# Tuning a minibinder against a Streptomyces DUF4429 protein

The target, a DUF4429 domain-containing protein from Streptomyces: MDIQVKGVLGTISYDGEWVTITKAPVGPKPAPVRIRAADITGTRFKAGSLLMHGYVQFVLPGSLAAGEKSGLTHGGRPPYEDPHSLSIPRKSNDAAEKLIAAVEQARS

The starting minibinder, 78 residues long: SLKKLVRLLAKALLIQIVEDKGPYKRAQTNEIMIEMMEEVLGRELSEKEKKKIVKLAAKAFEEIKREHPEEFGHINLN

Here is the predicted structure of the unmutated complex.
Amino acid sequence: MDIQVKGVLGTISYDGEWVTITKAPVGPKPAPVRIRAADITGTRFKAGSLLMHGYVQFVLPGSLAAGEKSGLTHGGRPPYEDPHSLSIPRKSNDAAEKLIAAVEQARS
Amino acid sequence: SLKKLVRLLAKALLIQIVEDKGPYKRAQTNEIMIEMMEEVLGRELSEKEKKKIVKLAAKAFEEIKREHPEEFGHINLN
């Protein structure tokens, strides 16, 4: 099953085995990041509201690389540069919950 | 009023930029402001409405940064 989540300056998709995070910043477009569901050790989710975007973040065994310390500023929101996360508007909450549920089911 | 609503959303976006350390510039903040406004109003905006909202948002960003320089003064959207 393929699930698509439109986020803020990017998208997340899940094809049943792989999560793909694609970001569209100003400037050069980075290569999509692909994460096998079996390698994900956790997921974090904050629902978006009318006044504040939420986010989806995937936790991997190596997610503490040097740049991730800036993401520890912690009201817990990962920065845009975090390759394993994406901010989401409220209209994407349902799709994000479905994607996360599918990923969690594949991990168990 | 429209101006008041735009100002509310602009402040929310500035808070968002601080929290996620986003590389947002004018084009991205314009897009986000339009999307937030369409969500609040429950409909798509005309091109005339988009242009007006972008103008109001630019003014609001500068006013808010001037009023709260310690929180937002470092943000450069240009």

The site consisted mostly of target loops. The binder's first helix lay against target Leu51, Met52 and His53 and, with the following loop, reached target Tyr80. Its second helix met target Leu9, Val26, Leu50 and Arg90. All structures and outcomes here were computed, with no affinity measurements behind them.

Each variant was compared with the working design, the best sequence up to that point. Mutations always refer to the binder.

## 1. p.Leu9Ala and p.Glu19Trp

In the first helix, binder Leu9 grazed target Leu50 and Leu51, while binder Glu19 grazed target Met52 and Arg77. The mutant was predicted to bind more avidly than the start and became the working design.

Binder Ala9 made no lasting contact, but Trp19 lay against target Met52 and His74, its backbone hydrogen-bonding to target Thr73. Binder Met36 also gained target Leu51. Extra buried surface may have helped, though neither mutation was tested alone.

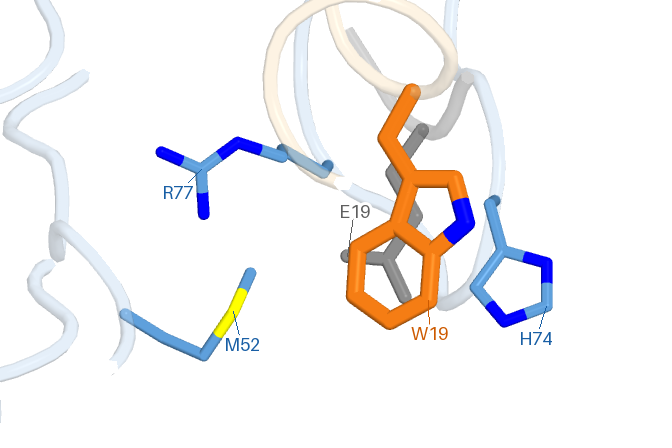
The p.Glu19Trp site, with the old side chain gray, the new one orange, and target Met52, His74 and Arg77 blue. Each close-up shows one of several predicted models, with close polar atoms joined by dashes; the text counts only contacts that most of the models share.

## 2. p.Gln16Asn and p.Asp20Met

Binder Gln16 rested on target Met52 and His53 and hydrogen-bonded to the latter's backbone. Binder Asp20 shared a backbone hydrogen bond with target Tyr80. Carrying both mutations, the modelled complex appeared less stable, and the pair was dropped.

No reliable binding geometry emerged. Asparagine, a methylene shorter than glutamine, may have failed to reach the target backbone.

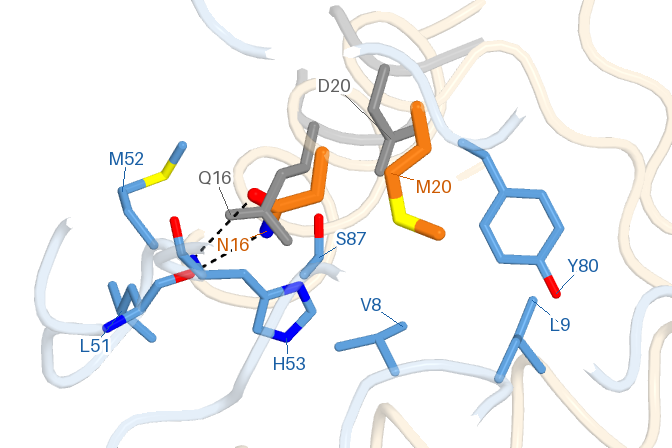
The p.Gln16Asn and p.Asp20Met sites with target Met52, His53 and Tyr80.

## 3. p.Ile32Lys and p.Glu35Val

In the second helix, binder Ile32 brushed target Val8 and His53, and binder Glu35 formed salt bridges with target Lys6 and Lys91. Together, the mutations were predicted to disfavor binding strongly and were discarded.

The binder could not be placed with confidence. Removing an acid and adding a base near target lysines plausibly created repulsion.

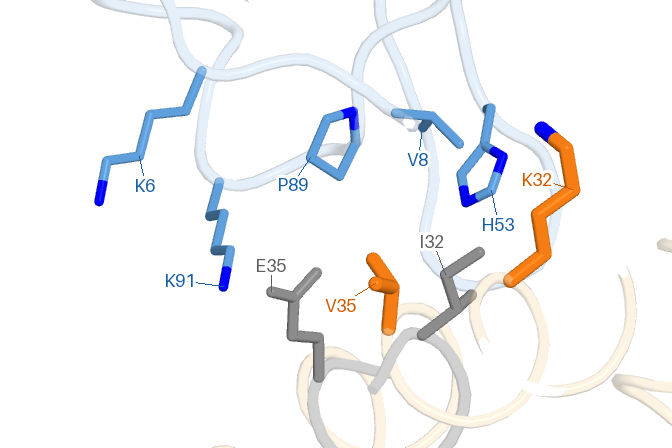
The p.Ile32Lys and p.Glu35Val sites with target Lys6, Val8, His53 and Lys91.

## 4. p.Trp19Glu and p.Glu39Asp

Binder Trp19 contacted target Met52, Thr73 and His74, while binder Glu39 paired with target Arg90. The mutant was expected to bind about as well as the working design, which was retained.

Binder Asp39 preserved the salt bridge, suggesting that a shorter acid sufficed, and Glu19 only skimmed target Arg77. Binder Leu8 lost target Leu51 and binder Glu35 lost target Lys91, at no evident net cost.

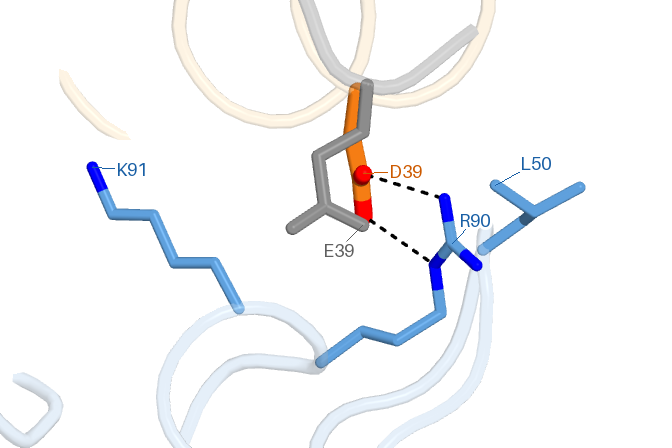
The p.Glu39Asp site with target Leu50, Arg90 and Lys91.

## 5. p.Trp19Glu and p.Thr29Ile

Binder Trp19, lying against target Met52 and His74, was now replaced along with second-helix Thr29, which had no persistent target contact. The computed complex appeared less stable, so neither mutation was kept.

No dependable structure explained this. Since p.Trp19Glu had been tolerated in variant 4, suspicion fell tentatively on the isoleucine.

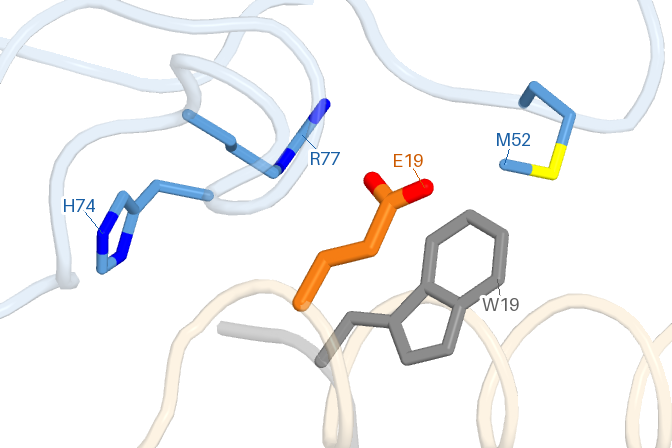
The p.Trp19Glu site with target Met52, His74 and Arg77.

## 6. p.Trp19Glu and p.Asp20Met

Binder Trp19 still covered target Met52 and His74, whereas binder Asp20 held target Tyr80 only through its backbone. Applied together, the mutations were predicted to favor binding strongly, and both were carried forward.

Binder Met20 kept the backbone bond and added packing against target Arg77 and Tyr80, while binder Glu19 kept the bond to target Thr73. Binder Gln16, Tyr24 and Glu31 gained contacts with target Leu51, Tyr80 and Leu9, respectively, though some others lapsed. Flexible methionine plausibly suited the aromatic ring and arginine stem. Its different showing in variant 2 may have reflected the accompanying Asn16.

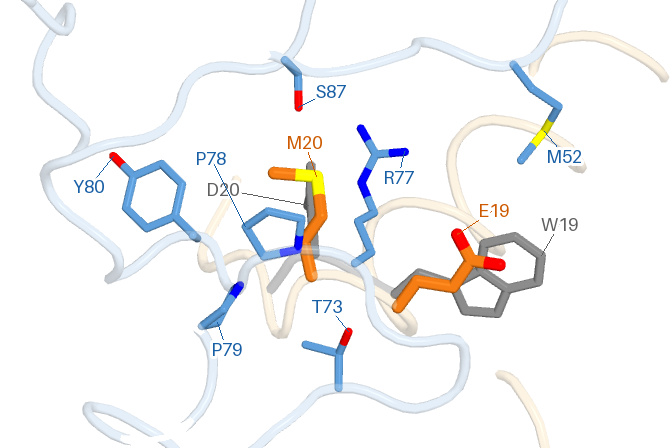
The p.Trp19Glu and p.Asp20Met sites with target Met52, Thr73, Arg77 and Tyr80.

## 7. p.Glu31Asp

Binder Glu31, in the second helix, leaned on target Leu9. The mutant was predicted to bind less avidly and was set aside.

Binder Asp31 had no stable contact, and Val40 lost target Leu50. Glutamate's extra methylene probably supplied the reach to the leucine, illustrating how a charged residue can contribute nonpolar packing.

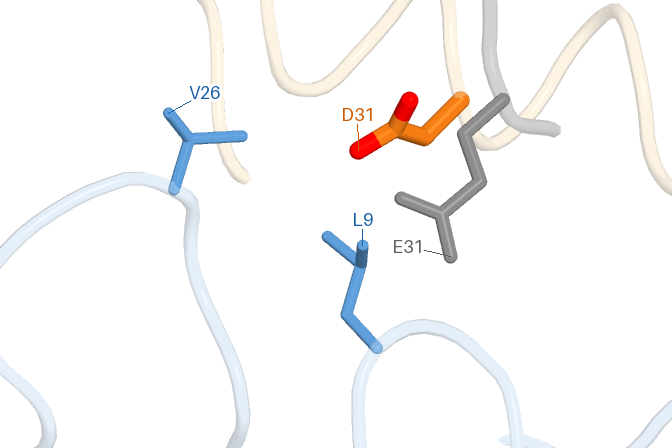
The p.Glu31Asp site with target Leu9 and Val26.

## 8. p.Leu8Phe and p.Met36Phe

Binder Leu8 grazed target Leu51, while binder Met36 packed against target Leu51 and His53. With both phenylalanines, the modelled complex appeared far less stable, and the working design stood.

Both rings reached target Leu51, and binder Phe36 retained target His53. However, binder Ala12, Gln16 and Ile32 lost packing with target Leu51, His53 and Leu9, respectively. Rigid bulk may have pried these neighbors away.

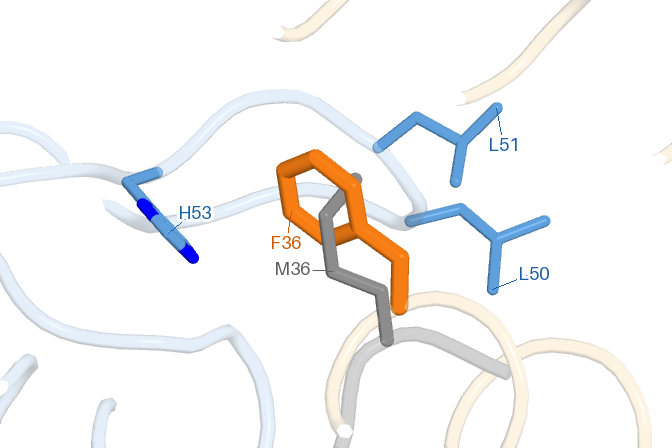
The p.Met36Phe site with target Leu50, Leu51 and His53.

## 9. p.Ala9Met and p.Glu19Leu

Binder Ala9 lightly touched target Leu51, and binder Glu19 bonded through its backbone to target Thr73. The pair was predicted to disfavor binding sharply and was rejected.

Binder Met9 remained marginal, while Leu19 added packing against target His74. Despite further gains, binder Tyr24 lost target Tyr80, and binder Glu31 and Ile32 lost target Leu9. Those losses may have outweighed the new contacts.

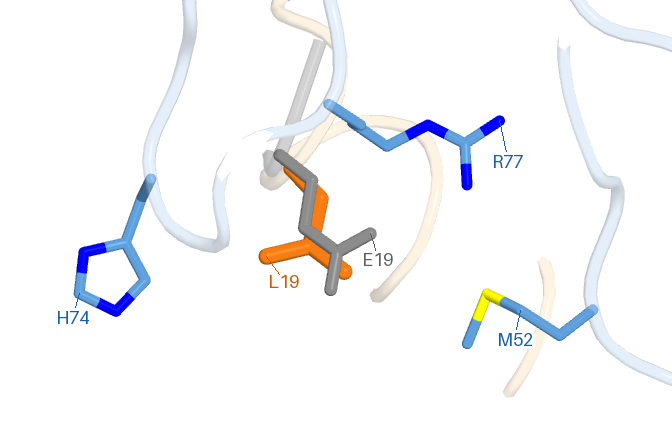
The p.Glu19Leu site with target Met52, His74 and Arg77.

## 10. p.Gln16Met and p.Met20Ala

Binder Gln16 hydrogen-bonded to target Leu51 and His53, and binder Met20 lay against target Arg77 and Tyr80. The mutant was expected to bind far less avidly and was not kept.

Binder Met16 packed against target Met52 and His53 without hydrogen bonds, and binder Ala20 retained only its backbone bond. Either loss could have mattered, and a new salt bridge from binder Glu19 to target Arg77 apparently did not compensate.

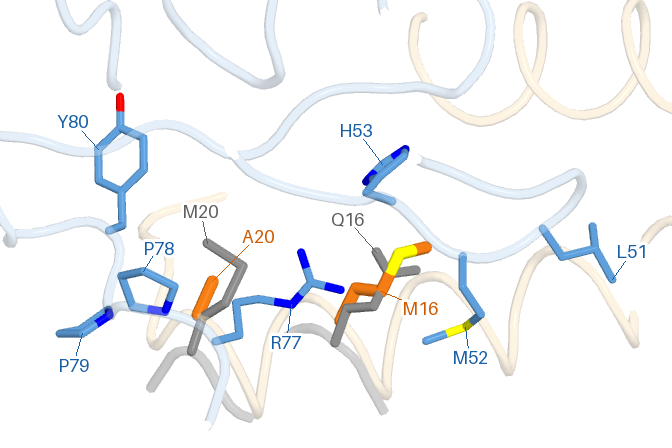
The p.Gln16Met and p.Met20Ala sites with target Met52, His53, Arg77 and Tyr80.

## 11. p.Met20Trp and p.Gln28Phe

Binder Met20 spanned target Arg77 and Tyr80, while binder Gln28 rested on target Leu9 and Val26. Carrying both aromatics, the computed complex appeared much less stable, and neither was adopted.

Binder Trp20 reached target Ser87, and binder Phe28 added target Pro25 and Tyr80. Yet binder positions 20 and 24 stopped packing against that tyrosine, and Gln16 and Val40 also lost packing. The large rings probably disturbed the surrounding fit.

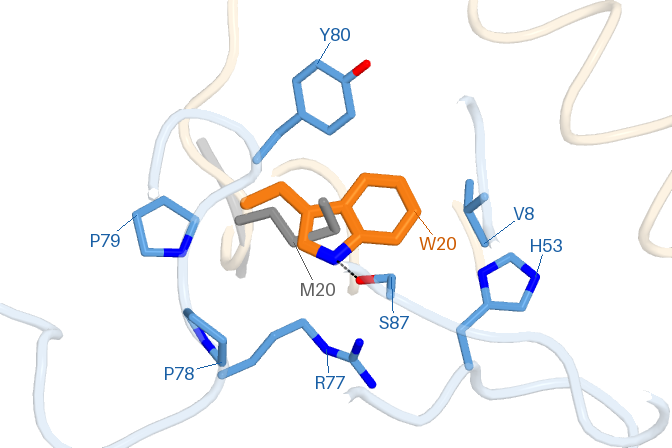
The p.Met20Trp site with target Arg77, Tyr80 and Ser87.

## 12. p.Glu19Asp and p.Met20Pro

At the end of the first helix, binder Glu19 and Met20 made backbone bonds to target Thr73 and Tyr80, respectively. The mutations were predicted to disfavor binding heavily and were dropped.

Neither new residue held a contact, and the binder shifted, its Pro23 and Tyr24 leaving target Tyr80. Proline lacks an amide hydrogen and restricts the backbone, so it may have broken this anchor.

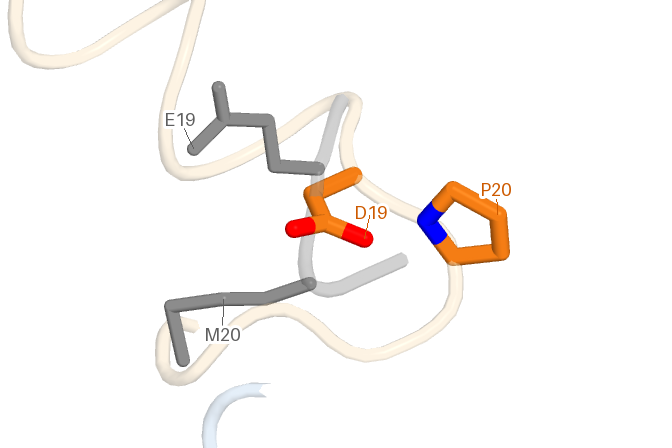
The p.Glu19Asp and p.Met20Pro sites, with the earlier binder superimposed on the variant's pose.

## 13. p.Gly22Ala

Gly22, in the binder's connecting loop, scarcely reached target Tyr80. The mutant was predicted to bind more avidly and became the working design.

Binder Ala22 now packed against that tyrosine. Its methyl group likely filled a small gap and may also have steadied the loop.

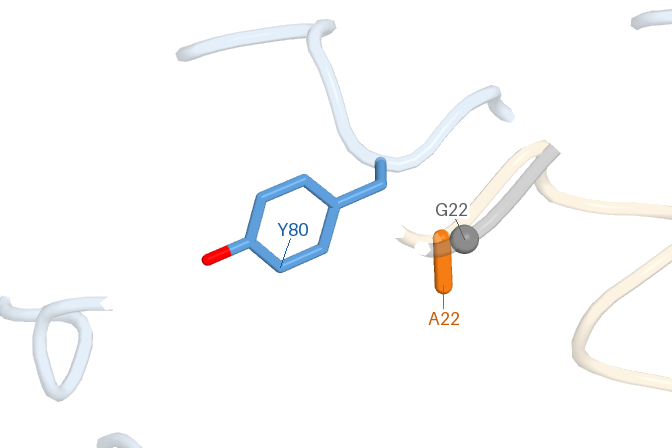
The p.Gly22Ala site with target Tyr80.

## 14. p.Glu19Trp and p.Tyr24Phe

Binder Glu19 now rested on target Arg77, and binder Tyr24 on target Leu9 and Tyr80. With both mutations, the modelled complex appeared about as stable as the working design, which stayed.

Binder Trp19 returned to target Met52 and His74, while binder Gln16 and Val40 lost some packing. Binder Phe24 kept both partners, suggesting that the ring mattered more than the hydroxyl.

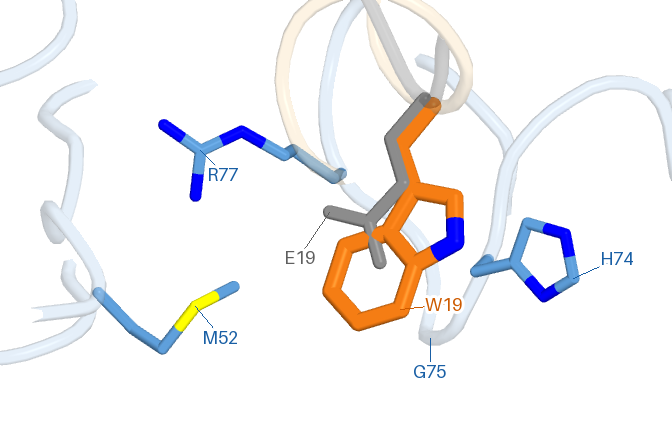
The p.Glu19Trp site with target Met52, His74 and Arg77.

## 15. p.Leu8Phe and p.Lys21Met

Binder Leu8 and loop residue Lys21 only brushed target Leu51 and Tyr80, respectively. The pair was predicted to be roughly binding-neutral and was not retained.

Both replacements stayed peripheral, and binder Glu39 lost its salt bridge to target Arg90. Tolerance of binder Phe8 here pointed to Phe36 as the likelier problem in variant 8.

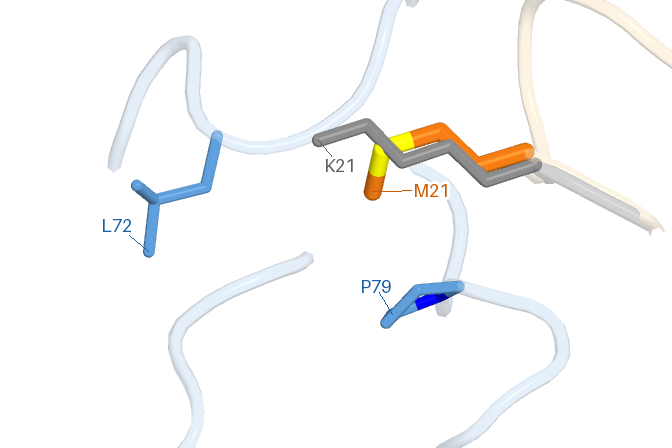
The p.Lys21Met site with target Leu72 and Pro79.

## 16. p.Ala9Ser and p.Glu19Lys

Binder Ala9 grazed target Leu51, and binder Glu19 leaned on target Arg77. The mutant was expected to bind much as the working design did and was not adopted.

Binder Ser9 and Lys19 made only glancing contact with the same partners. Tolerance of a charge reversal suggested that position 19 supplied no essential ion pair.

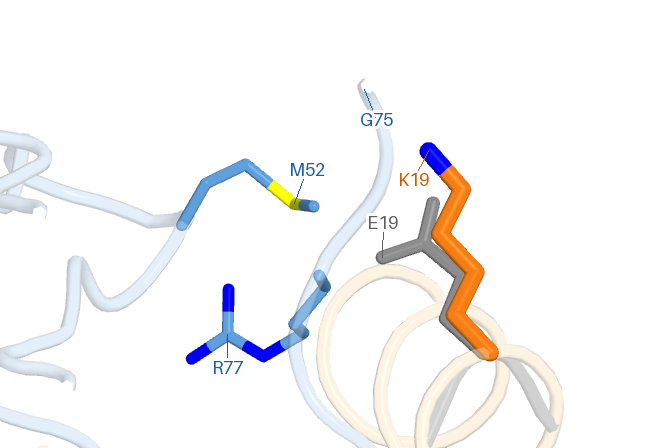
The p.Glu19Lys site with target Met52, Gly75 and Arg77.

## 17. p.Ala9Lys and p.Gln16Phe

Binder Ala9 sat at the edge of target Leu51, while binder Gln16 hydrogen-bonded to target Leu51 and His53. Carrying the pair, the computed complex appeared far less stable, and both mutations were discarded.

Binder Lys9 bonded to the backbone of target Leu50. Binder Phe16 lay against target Met52, His53 and Arg77 without hydrogen bonds, and binder Ala12 and Met36 lost target Leu51. A rigid ring may have fitted poorly where a slender chain had been.

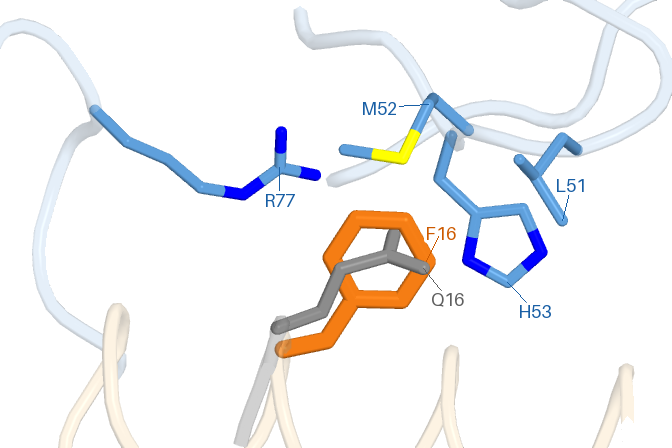
The p.Gln16Phe site with target Leu51, Met52, His53 and Arg77.

## 18. p.Ala22Tyr and p.Ile32Leu

Binder Ala22 touched target Tyr80, and binder Ile32 covered target Val8 and Leu9. The mutations were predicted to disfavor binding strongly and were rejected.

Binder Tyr22 extended to target Val8, His53 and Ser87, hydrogen-bonding to the last two. However, binder Leu32 lost target Leu9, and binder Met20 lost its packing against target Tyr80. Crowding by tyrosine, leucine's different branching, or both could have been responsible.

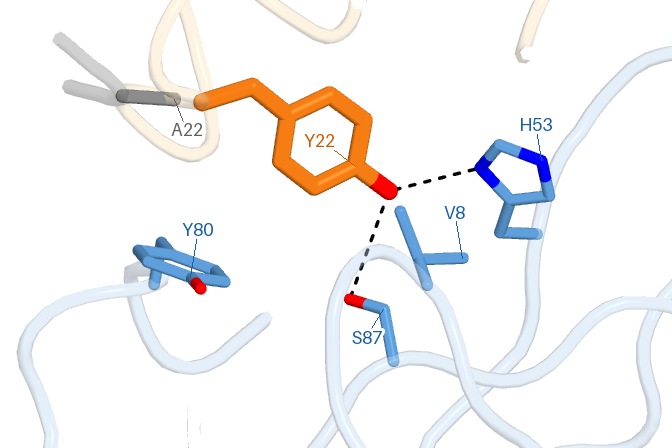
The p.Ala22Tyr site with target Val8, His53, Tyr80 and Ser87.

## 19. p.Gln16Met and p.Met20Glu

Binder Gln16 engaged target Leu51, Met52 and His53, and binder Met20 engaged target Arg77 and Tyr80. The mutant was predicted to bind about as avidly as the working design, which remained in place.

Binder Met16 offered packing alone, but Glu20 kept the backbone bond, formed a salt bridge with target Arg77 and hydrogen-bonded to target Ser87. These polar gains may have offset the losses as alanine could not in variant 10, although that variant also lacked binder Ala22.

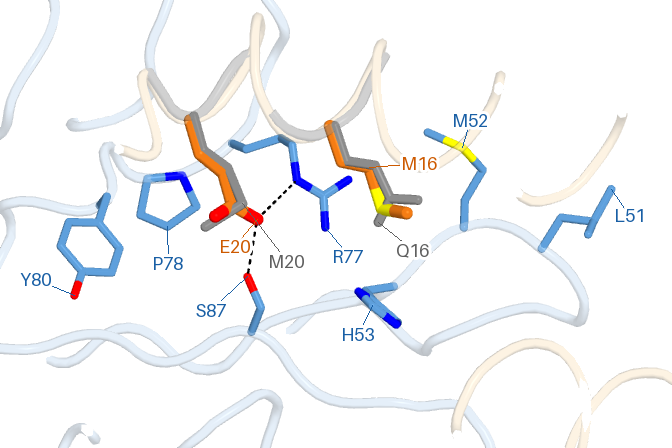
The p.Gln16Met and p.Met20Glu sites with target His53, Arg77, Tyr80 and Ser87.

## What the target wanted

The best design was variant 13, which differed from the start by p.Leu9Ala, p.Asp20Met and p.Gly22Ala. It had a confidently modelled interface and was predicted to bind far better than the start.

Its sequence: SLKKLVRLAAKALLIQIVEMKAPYKRAQTNEIMIEMMEEVLGRELSEKEKKKIVKLAAKAFEEIKREHPEEFGHINLN

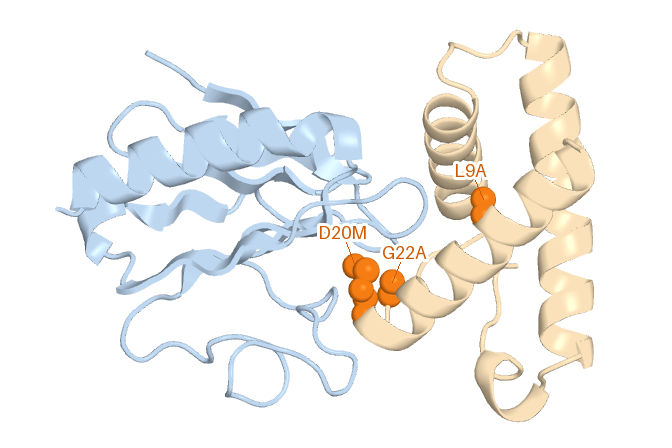
The whole final complex, with the target pale blue, the binder pale orange and side chains differing from the start as orange spheres.

Around target Tyr80, the predictions favored a backbone hydrogen bond and a long, flexible side chain at binder position 20, a small alanine at 22 and an aromatic ring at 24. Against target Leu51 to His53, they favored binder Ala12, hydrogen-bonding Gln16 and pliable Met36. Binder Met16 combined with Glu20 was a comparable alternative.

Along the second helix, the preferred models kept binder Gln28, Glu31 and Ile32 against target Leu9, with binder acids at 35 and 39 facing target Lys6 and Arg90. Binder positions 8, 9, 19 and 21 were more permissive, though not in every combination.

The predictions argued against shortening binder Glu31. On the less certain evidence of paired mutations, they also discouraged asparagine at 16, alanine or proline at 20, a more positive surface at 32 and 35, and aromatic bulk at 16, 20, 22, 28 or 36, where large rings came with the loss of existing contacts.